A leucine on one of the target's strands offers a binder both a backbone to pair with and a greasy side chain to lean on. The target is a RelE/StbE family mRNA interferase toxin from a Methanobacterium type II toxin-antitoxin system, and the binder is a nanobody. Every structure here is computed, as is every verdict on whether a change helps, hurts or preserves binding.

Target sequence: MTFFLDVSDEAKHRLRKLKKKDPELTKRILKKFDLIIKNPYHYEVLKGDLHDARKAPVGDKYRIIFDIHEDEKSVIILLFGHRKDIYTKNELFKAFQKSKKRR

Starting nanobody: QVQLVETGGGLVQAGGSLRLSCATSGFTIRRNSVGWYRQAPGKERELVASISERGDIDYADSVKGRFTISRDNAKNTISLEMNSLKPDDTAVYYCNIELPWLPGYENWGQGTQVTVSS

Here is the predicted structure of the unmutated complex.
Amino acid sequence: MTFFLDVSDEAKHRLRKLKKKDPELTKRILKKFDLIIKNPYHYEVLKGDLHDARKAPVGDKYRIIFDIHEDEKSVIILLFGHRKDIYTKNELFKAFQKSKKRR
Amino acid sequence: QVQLVETGGGLVQAGGSLRLSCATSGFTIRRNSVGWYRQAPGKERELVASISERGDIDYADSVKGRFTISRDNAKNTISLEMNSLKPDDTAVYYCNIELPWLPGYENWGQGTQVTVSS
């Protein structure tokens, strides 16, 4: 069963800016969203402060971080960014805390 | 990618009623603006009714008091109850989810035909 797609405020702000700056990367990210909602449990579970959130790659350099809300049948895109720095972004932790409160 | 499937259209006599339903997949309708639109032959698509992300409802003047928009966030569906139908309501009806944070993104279903005979 395909999940519904929701997007954090933090990720929305990044997407709005990215669409203007790099439309091709935006297309790749949106295509990955479609794959994630079809099989979200396929993707690796994170540990520590992000435990139960998951990551999906976009090429070699980028990652999408998301949370699953089983009761709502929804995937919440928390943030996306470069693999080298995405896991330390305050926006990611802010989005994740909001997502956990909505569970 | 959003997929939208409109159902409930048909042929109805003036004064009759129809209930349209829109099944959506992909983006959730929760926290997004949603609406019903219609397009008559030779005309541009026009907004019929909308629910904002805050829940504010707006209707085109031509349908006020006759049409009722609603949504079911759990099922990700949008409905339009149409009463006191007029021949001028004849059109293909479409639902849509507005995504202002993705400017230029459009995804429309096939729509459902409503034909109102005099």

Numbering runs sequentially along each chain, with no antibody scheme. That leucine is the target's Leu5, which pairs with the backbone of Gly26 and Thr28 in the nanobody's CDR1 loop. CDR3 rests mainly on nearby helices. The starting design is our first lead.

## Step 1: positions 26 and 27

Is a nanobody with arginine in place of both Gly26 and Phe27 predicted to bind more strongly, more weakly or the same?

Result: More weakly, by prediction. In the current lead, Gly26 hydrogen-bonds to the target's Leu5 backbone while Phe27 lies against that residue. The variant has no reliable pose, but two long, charged side chains plausibly suit this nonpolar spot poorly.

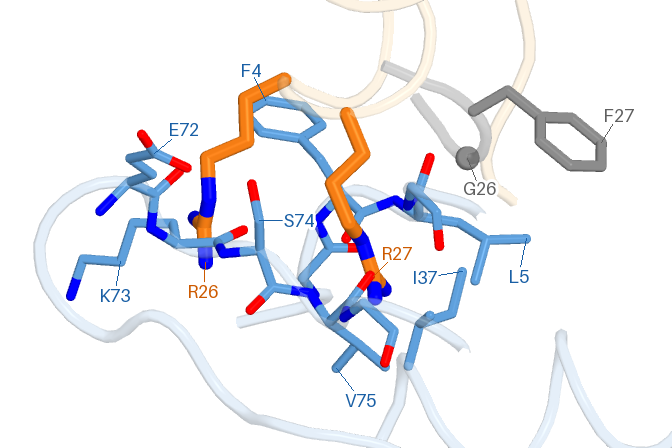
Arginines at 26 and 27, overlaid on the earlier pose near target Leu5, Asp6 and Ile37, with old side chains gray, new ones orange and target residues blue. Each close-up shows one of several predicted models, with close polar atoms joined by dashes; the text goes by what most predictions agree on, which may be fewer bonds.

## Step 2: positions 26 and 27

Do leucine in place of Gly26 and glutamine in place of Phe27 favour predicted binding or disfavour it?

Result: They disfavour it, and the modelled placement is uncertain. Leucine adds a nonpolar group, but polar glutamine replaces the ring touching the target's Leu5, which may be the greater cost.

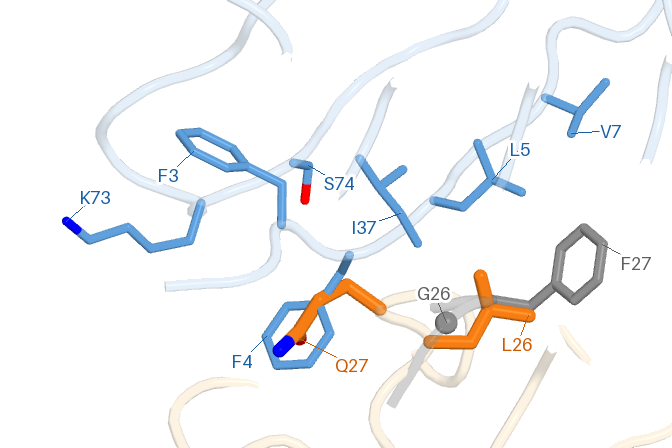
Leu26 and Gln27, overlaid on the earlier pose near target Leu5, Val7 and Ile37.

## Step 3: positions 31 and 101

With glycine in place of Arg31 and tyrosine in place of Trp101, how does predicted binding compare with the current lead?

Result: It is expected to be about the same. Tyrosine covers the target's Val7, Lys12 and Leu15, as tryptophan does. Removing Arg31 sacrifices salt bridges to the target's Asp6 and Asp9, but also takes a positive charge away from its Lys12 and Arg102. Gly31 makes a backbone hydrogen bond to that lysine.

Elsewhere, CDR3 gains contact with the target's Lys19 and Phe33, while Thr28 stops packing against Leu5. Gains and losses may cancel, and the lead stays.

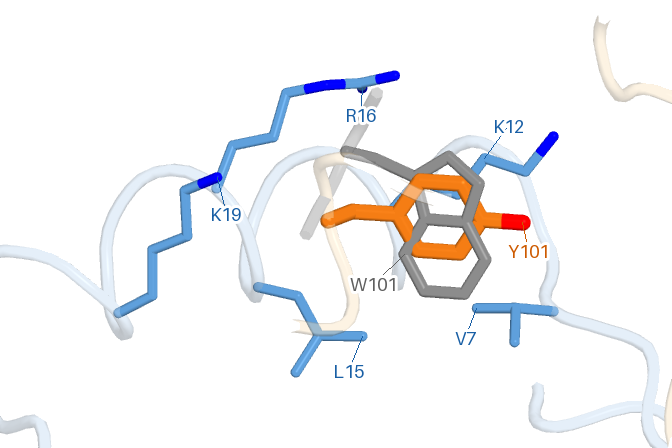
Tyrosine in place of Trp101, beside target Val7, Lys12 and Leu15.

## Step 4: positions 27 and 101

Do threonine in place of Phe27 and glycine in place of Trp101 make the modelled complex less stable?

Result: Yes, it is predicted to be less stable, with no dependable pose. Both loops lose an aromatic ring, one from the target's Leu5 and one from its Val7, Lys12 and Leu15 patch. Either loss could be responsible.

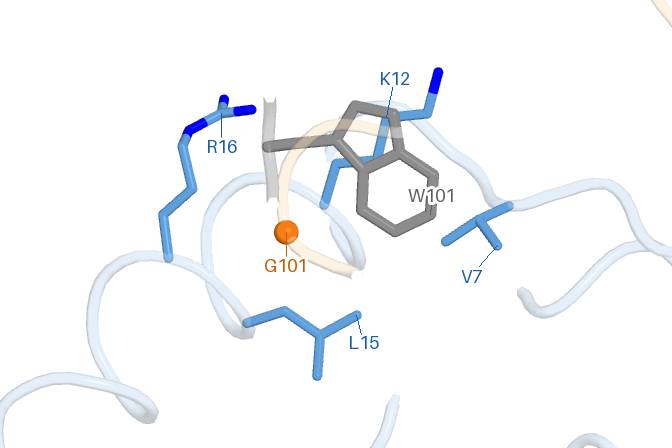
Glycine in place of Trp101, beside target Val7, Lys12 and Leu15.

## Step 5: positions 26 and 27

Where do aspartate in place of Gly26 and valine in place of Phe27 fall: stronger, weaker or unchanged predicted binding?

Result: Weaker, in the prediction, and the new contacts are unclear. Valine is nonpolar but has less reach toward the target's Leu5 than phenylalanine. Aspartate may also sit uneasily near the target's Asp34.

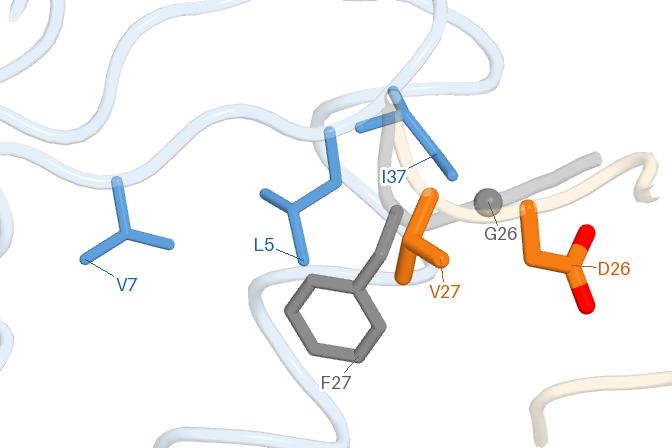
Asp26 and Val27 near target Leu5, Val7 and Ile37.

## Step 6: positions 30 and 101

Is modelled binding helped or hindered by serine in place of Arg30 and phenylalanine in place of Trp101?

Result: It is hindered, and the model finds no convincing arrangement. Serine cannot reproduce CDR1's salt bridge from Arg30 to the target's Glu72, and phenylalanine offers less surface than tryptophan. Their effects cannot be separated.

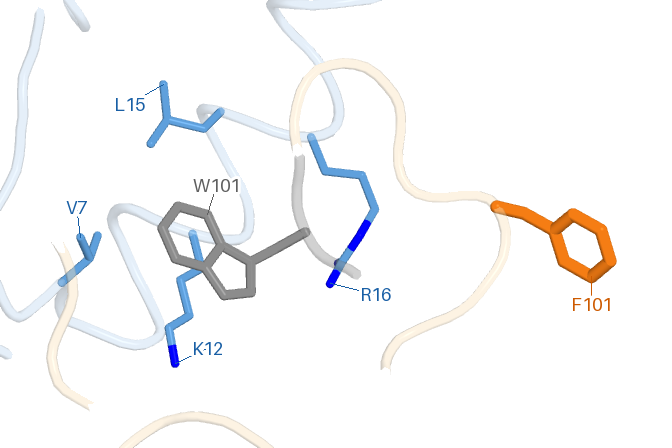
Phenylalanine in place of Trp101, overlaid on the earlier pose near target Val7, Lys12 and Leu15.

## Step 7: positions 26 and 28

How is a variant with threonine in place of Gly26 and serine in place of Thr28 expected to bind, relative to the current lead?

Result: It is predicted to bind more tightly, and it becomes the lead. Both positions keep their backbone bonds to the target's Leu5. Thr26 adds packing against Leu5 and Ile37, while Ser28 gives up packing against Leu5 and Asp6.

The nanobody's Arg30 also settles against the target's Glu72, and its Tyr105 reaches Lys19 and Leu30. Filling the space beside glycine is a plausible benefit, though it is not tested alone.

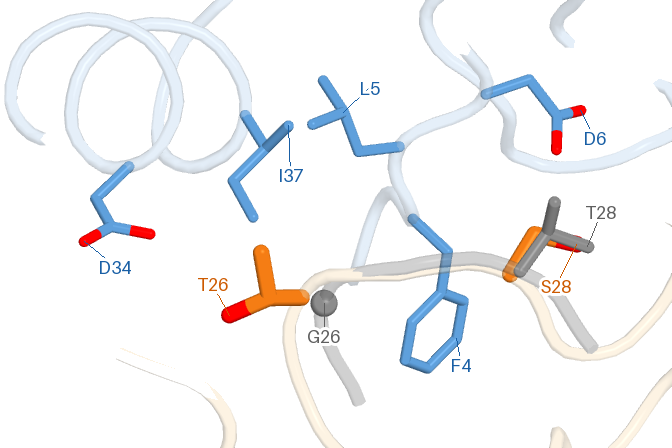
Thr26 and Ser28 beside target Leu5, Asp6 and Ile37.

## Step 8: positions 26 and 28

Do lysine in place of Thr26 and tyrosine in place of Ser28 destabilize the predicted association?

Result: Yes, the computed association is far less stable, and no pose is trustworthy. Both old residues pair with the target's Leu5 backbone. A charge beside its Ile37, or a bulky ring so near the strand, might upset that pairing.

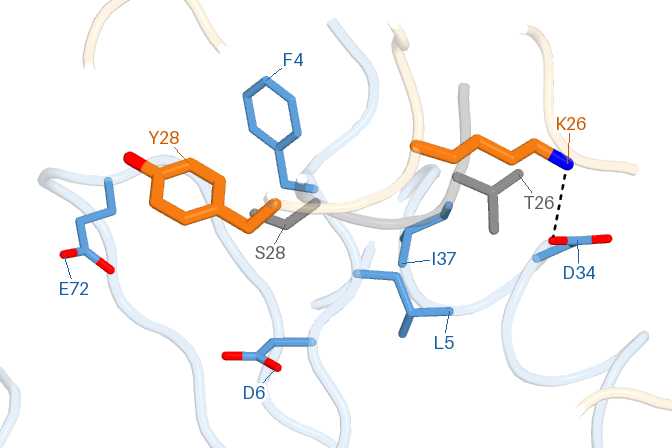
Lys26 and Tyr28 near target Leu5, Asp6 and Ile37.

## Step 9: positions 101 and 105

Do tyrosine in place of Trp101 and asparagine in place of Tyr105 give a stronger, weaker or equal binder in the model?

Result: A much weaker one is predicted, with its position unresolved. In the current lead, Tyr105 lies against the target's Lys19, Lys27 and Leu30, a surface that small, polar asparagine would struggle to cover. Tyr101 is tolerated in step 3, so suspicion falls on position 105, although the backgrounds differ.

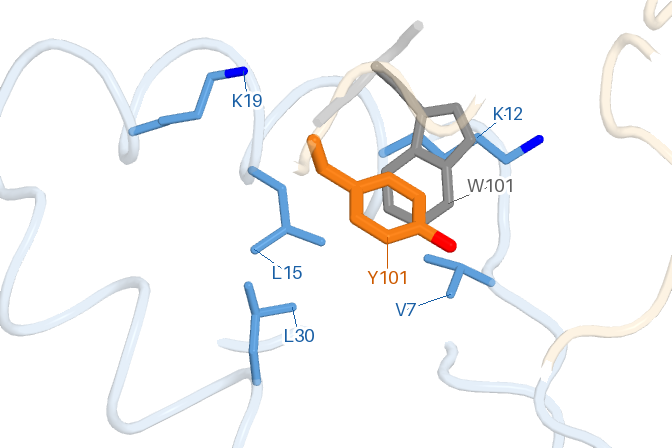
Tyrosine in place of Trp101, near target Val7, Lys12 and Leu15.

## Step 10: positions 28 and 56

Do threonine in place of Ser28 and lysine in place of Asp56 work for or against predicted binding?

Result: For it, according to the model, and both are carried forward. Threonine's methyl group restores packing against the target's Leu5 and Asp6. The nanobody's Arg31 gains a salt bridge to the target's Glu72, while Tyr105 leaves Lys19. Position 56, in CDR2, has no lasting target contact with either residue, so contacts do not explain any part it plays.

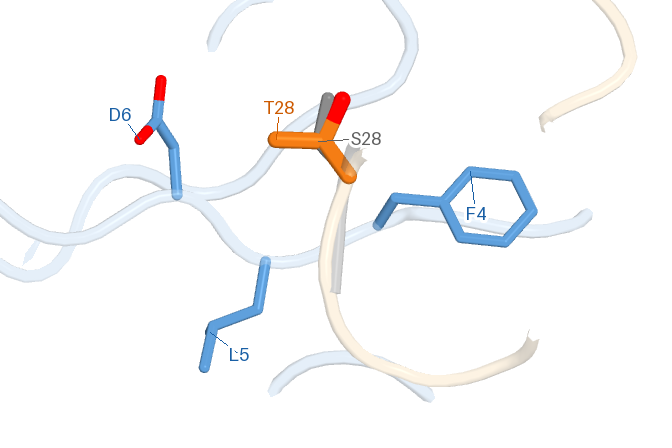
Threonine in place of Ser28, beside target Phe4, Leu5 and Asp6.

## Step 11: positions 26 and 30

Against the current lead, how does modelled binding fare with isoleucine in place of Thr26 and aspartate in place of Arg30?

Result: It is predicted to be far weaker, with no credible pose. Isoleucine lacks the hydroxyl that, in this lead, hydrogen-bonds to the target's Asp34. Aspartate replaces the salt-bridge partner of the target's Glu72 with a like charge, which seems the likelier problem.

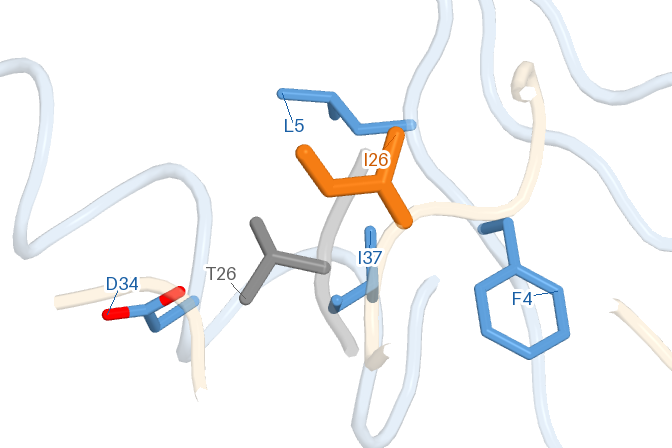
Isoleucine in place of Thr26, overlaid on the earlier pose near target Leu5, Asp34 and Ile37.

## Step 12: positions 26 and 30

Is the computed complex less stable with phenylalanine in place of Thr26 and glutamine in place of Arg30?

Result: No, it is predicted to be more stable, and this is the new lead. Phe26 keeps the backbone bond and trades threonine's hydrogen bond to the target's Asp34 for packing across Leu5, Phe33, Asp34 and Ile37. Gln30 only grazes the target's Glu72. The ring's broad, mostly nonpolar contact seems to outweigh the lost salt bridge.

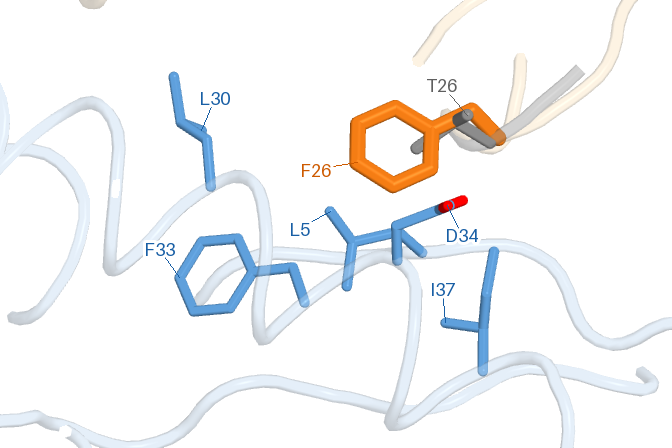
Phenylalanine in place of Thr26, beside target Leu5, Phe33, Asp34 and Ile37.

## Step 13: positions 26 and 28

Would glycine in place of Phe26 and serine in place of Thr28 strengthen, weaken or preserve predicted binding?

Result: They weaken it greatly in the model, leaving the pose in doubt. Glycine removes the ring from the target's Phe33 and Ile37, and serine removes the methyl beside its Leu5 and Asp6. Backbone pairing remains chemically possible, but probably has too little packing to support it.

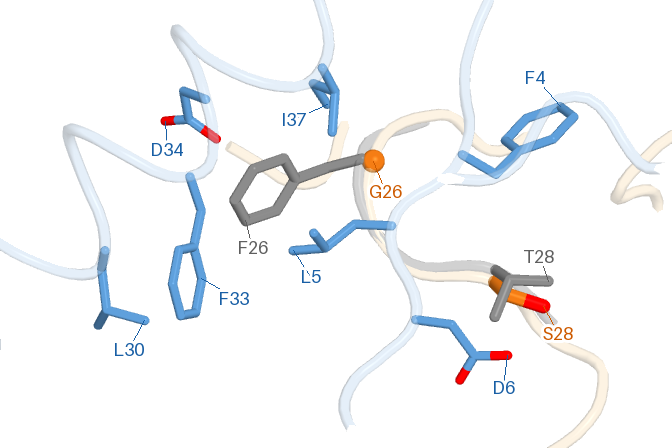
Gly26 and Ser28 near target Leu5, Asp6, Phe33 and Ile37.

## Step 14: position 102

Does glycine in place of Leu102 favour or disfavour modelled binding?

Result: It strongly disfavours it, and no firm pose is predicted. This single change shows that CDR3's Leu102, which rests on the target's Leu30, matters. Glycine removes that hydrophobic contact and may also loosen the loop.

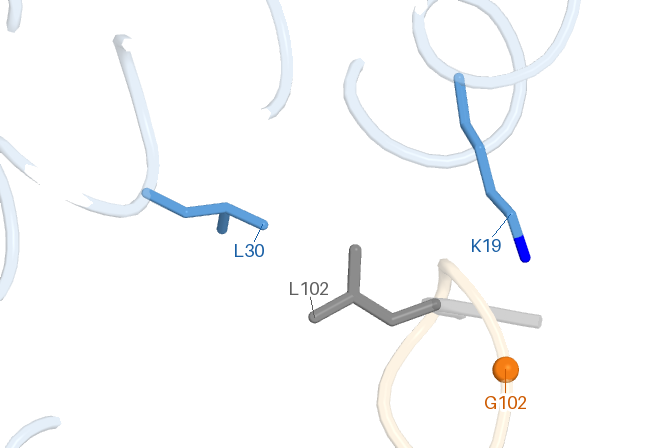
Glycine in place of Leu102, near target Lys19 and Leu30.

## Step 15: position 30

With arginine in place of Gln30, how does predicted binding compare with the current lead?

Result: It is expected to be tighter, so the change is kept. Arginine packs against the target's Glu72, which glutamine hardly reaches, and the nanobody's Tyr105 regains contact with the target's Leu30. Length and opposite charge probably both help, although this model shows no salt bridge from Arg30.

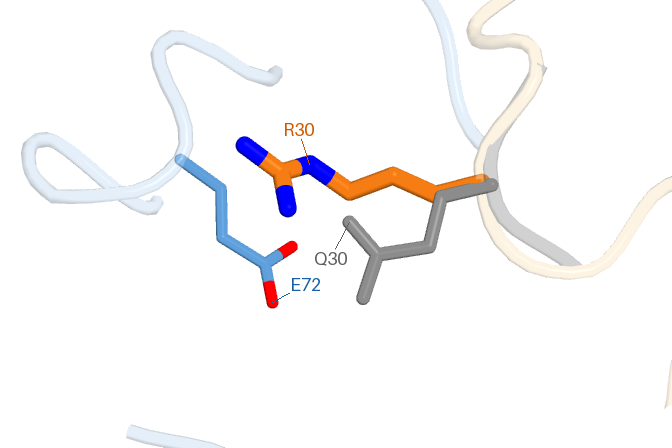
Arginine in place of Gln30, beside target Glu72.

## Step 16: positions 26 and 31

Do tyrosine in place of Phe26 and glutamine in place of Arg31 make the predicted association less stable?

Result: Yes, much less stable in the model. Tyr26 gains a hydrogen bond to the target's Asp34 but loses Phe33. Gln31 trades salt bridges with the target's Asp6 and Glu72 for a backbone bond to Lys12.

The nanobody's Thr28, Arg30 and Tyr105 also lose packing, and Arg30 now lies near the target's like-charged Arg102. Since losing Arg31 is tolerated in step 3, the blame cannot simply go to that position.

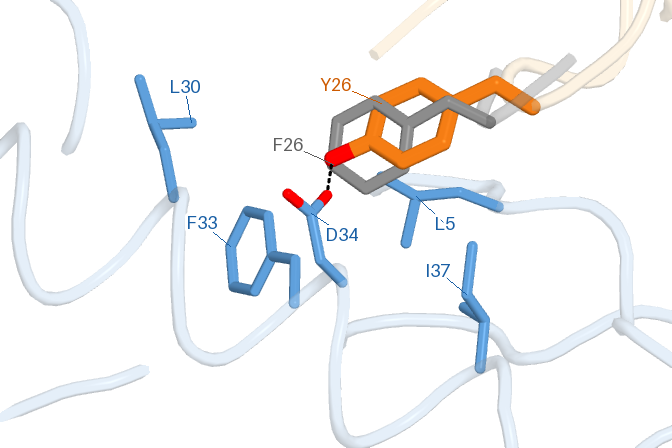
Tyrosine in place of Phe26, near target Leu5, Phe33, Asp34 and Ile37.

## What the target wants

The best design comes from step 15. It differs from the start only by phenylalanine in place of Gly26 and lysine in place of Asp56, and is predicted to bind far better, with a confidently modelled interface.

Final nanobody: QVQLVETGGGLVQAGGSLRLSCATSFFTIRRNSVGWYRQAPGKERELVASISERGKIDYADSVKGRFTISRDNAKNTISLEMNSLKPDDTAVYYCNIELPWLPGYENWGQGTQVTVSS

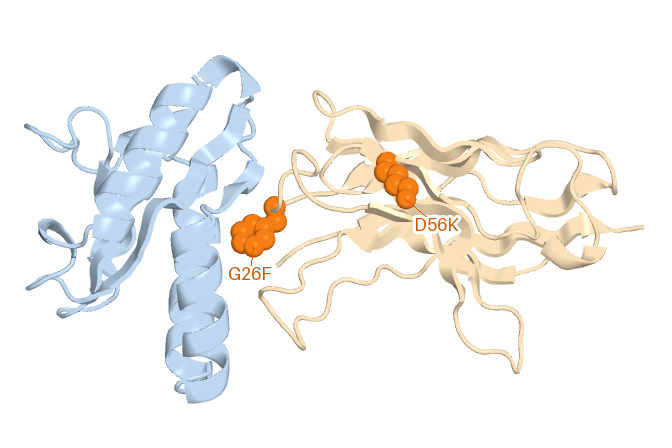
The final complex, with the target pale blue, the nanobody pale orange and side chains that differ from the start as orange spheres.

The predictions favour a CDR1 that pairs with the target's Leu5 backbone through positions 26 and 28 and surrounds that pairing with packing. That means phenylalanine at 26, reaching the target's Phe33 and Ile37, and compact threonine at 28. Phe27 is best kept, since every variant replacing it fares worse, though always alongside another change. Arginines at 30 and 31 suit the target's acidic Glu72 and Asp6, with the cleaner evidence for 30.

In CDR3, the predictions favour a large aromatic at 101 over the target's Val7, Lys12 and Leu15, with Leu102 and probably Tyr105 against its Leu30. They argue against glycine at 102 and, on the evidence of paired changes, against charge at 26, bulk at 28, an acid at 30 and stripping away the interface's aromatic rings.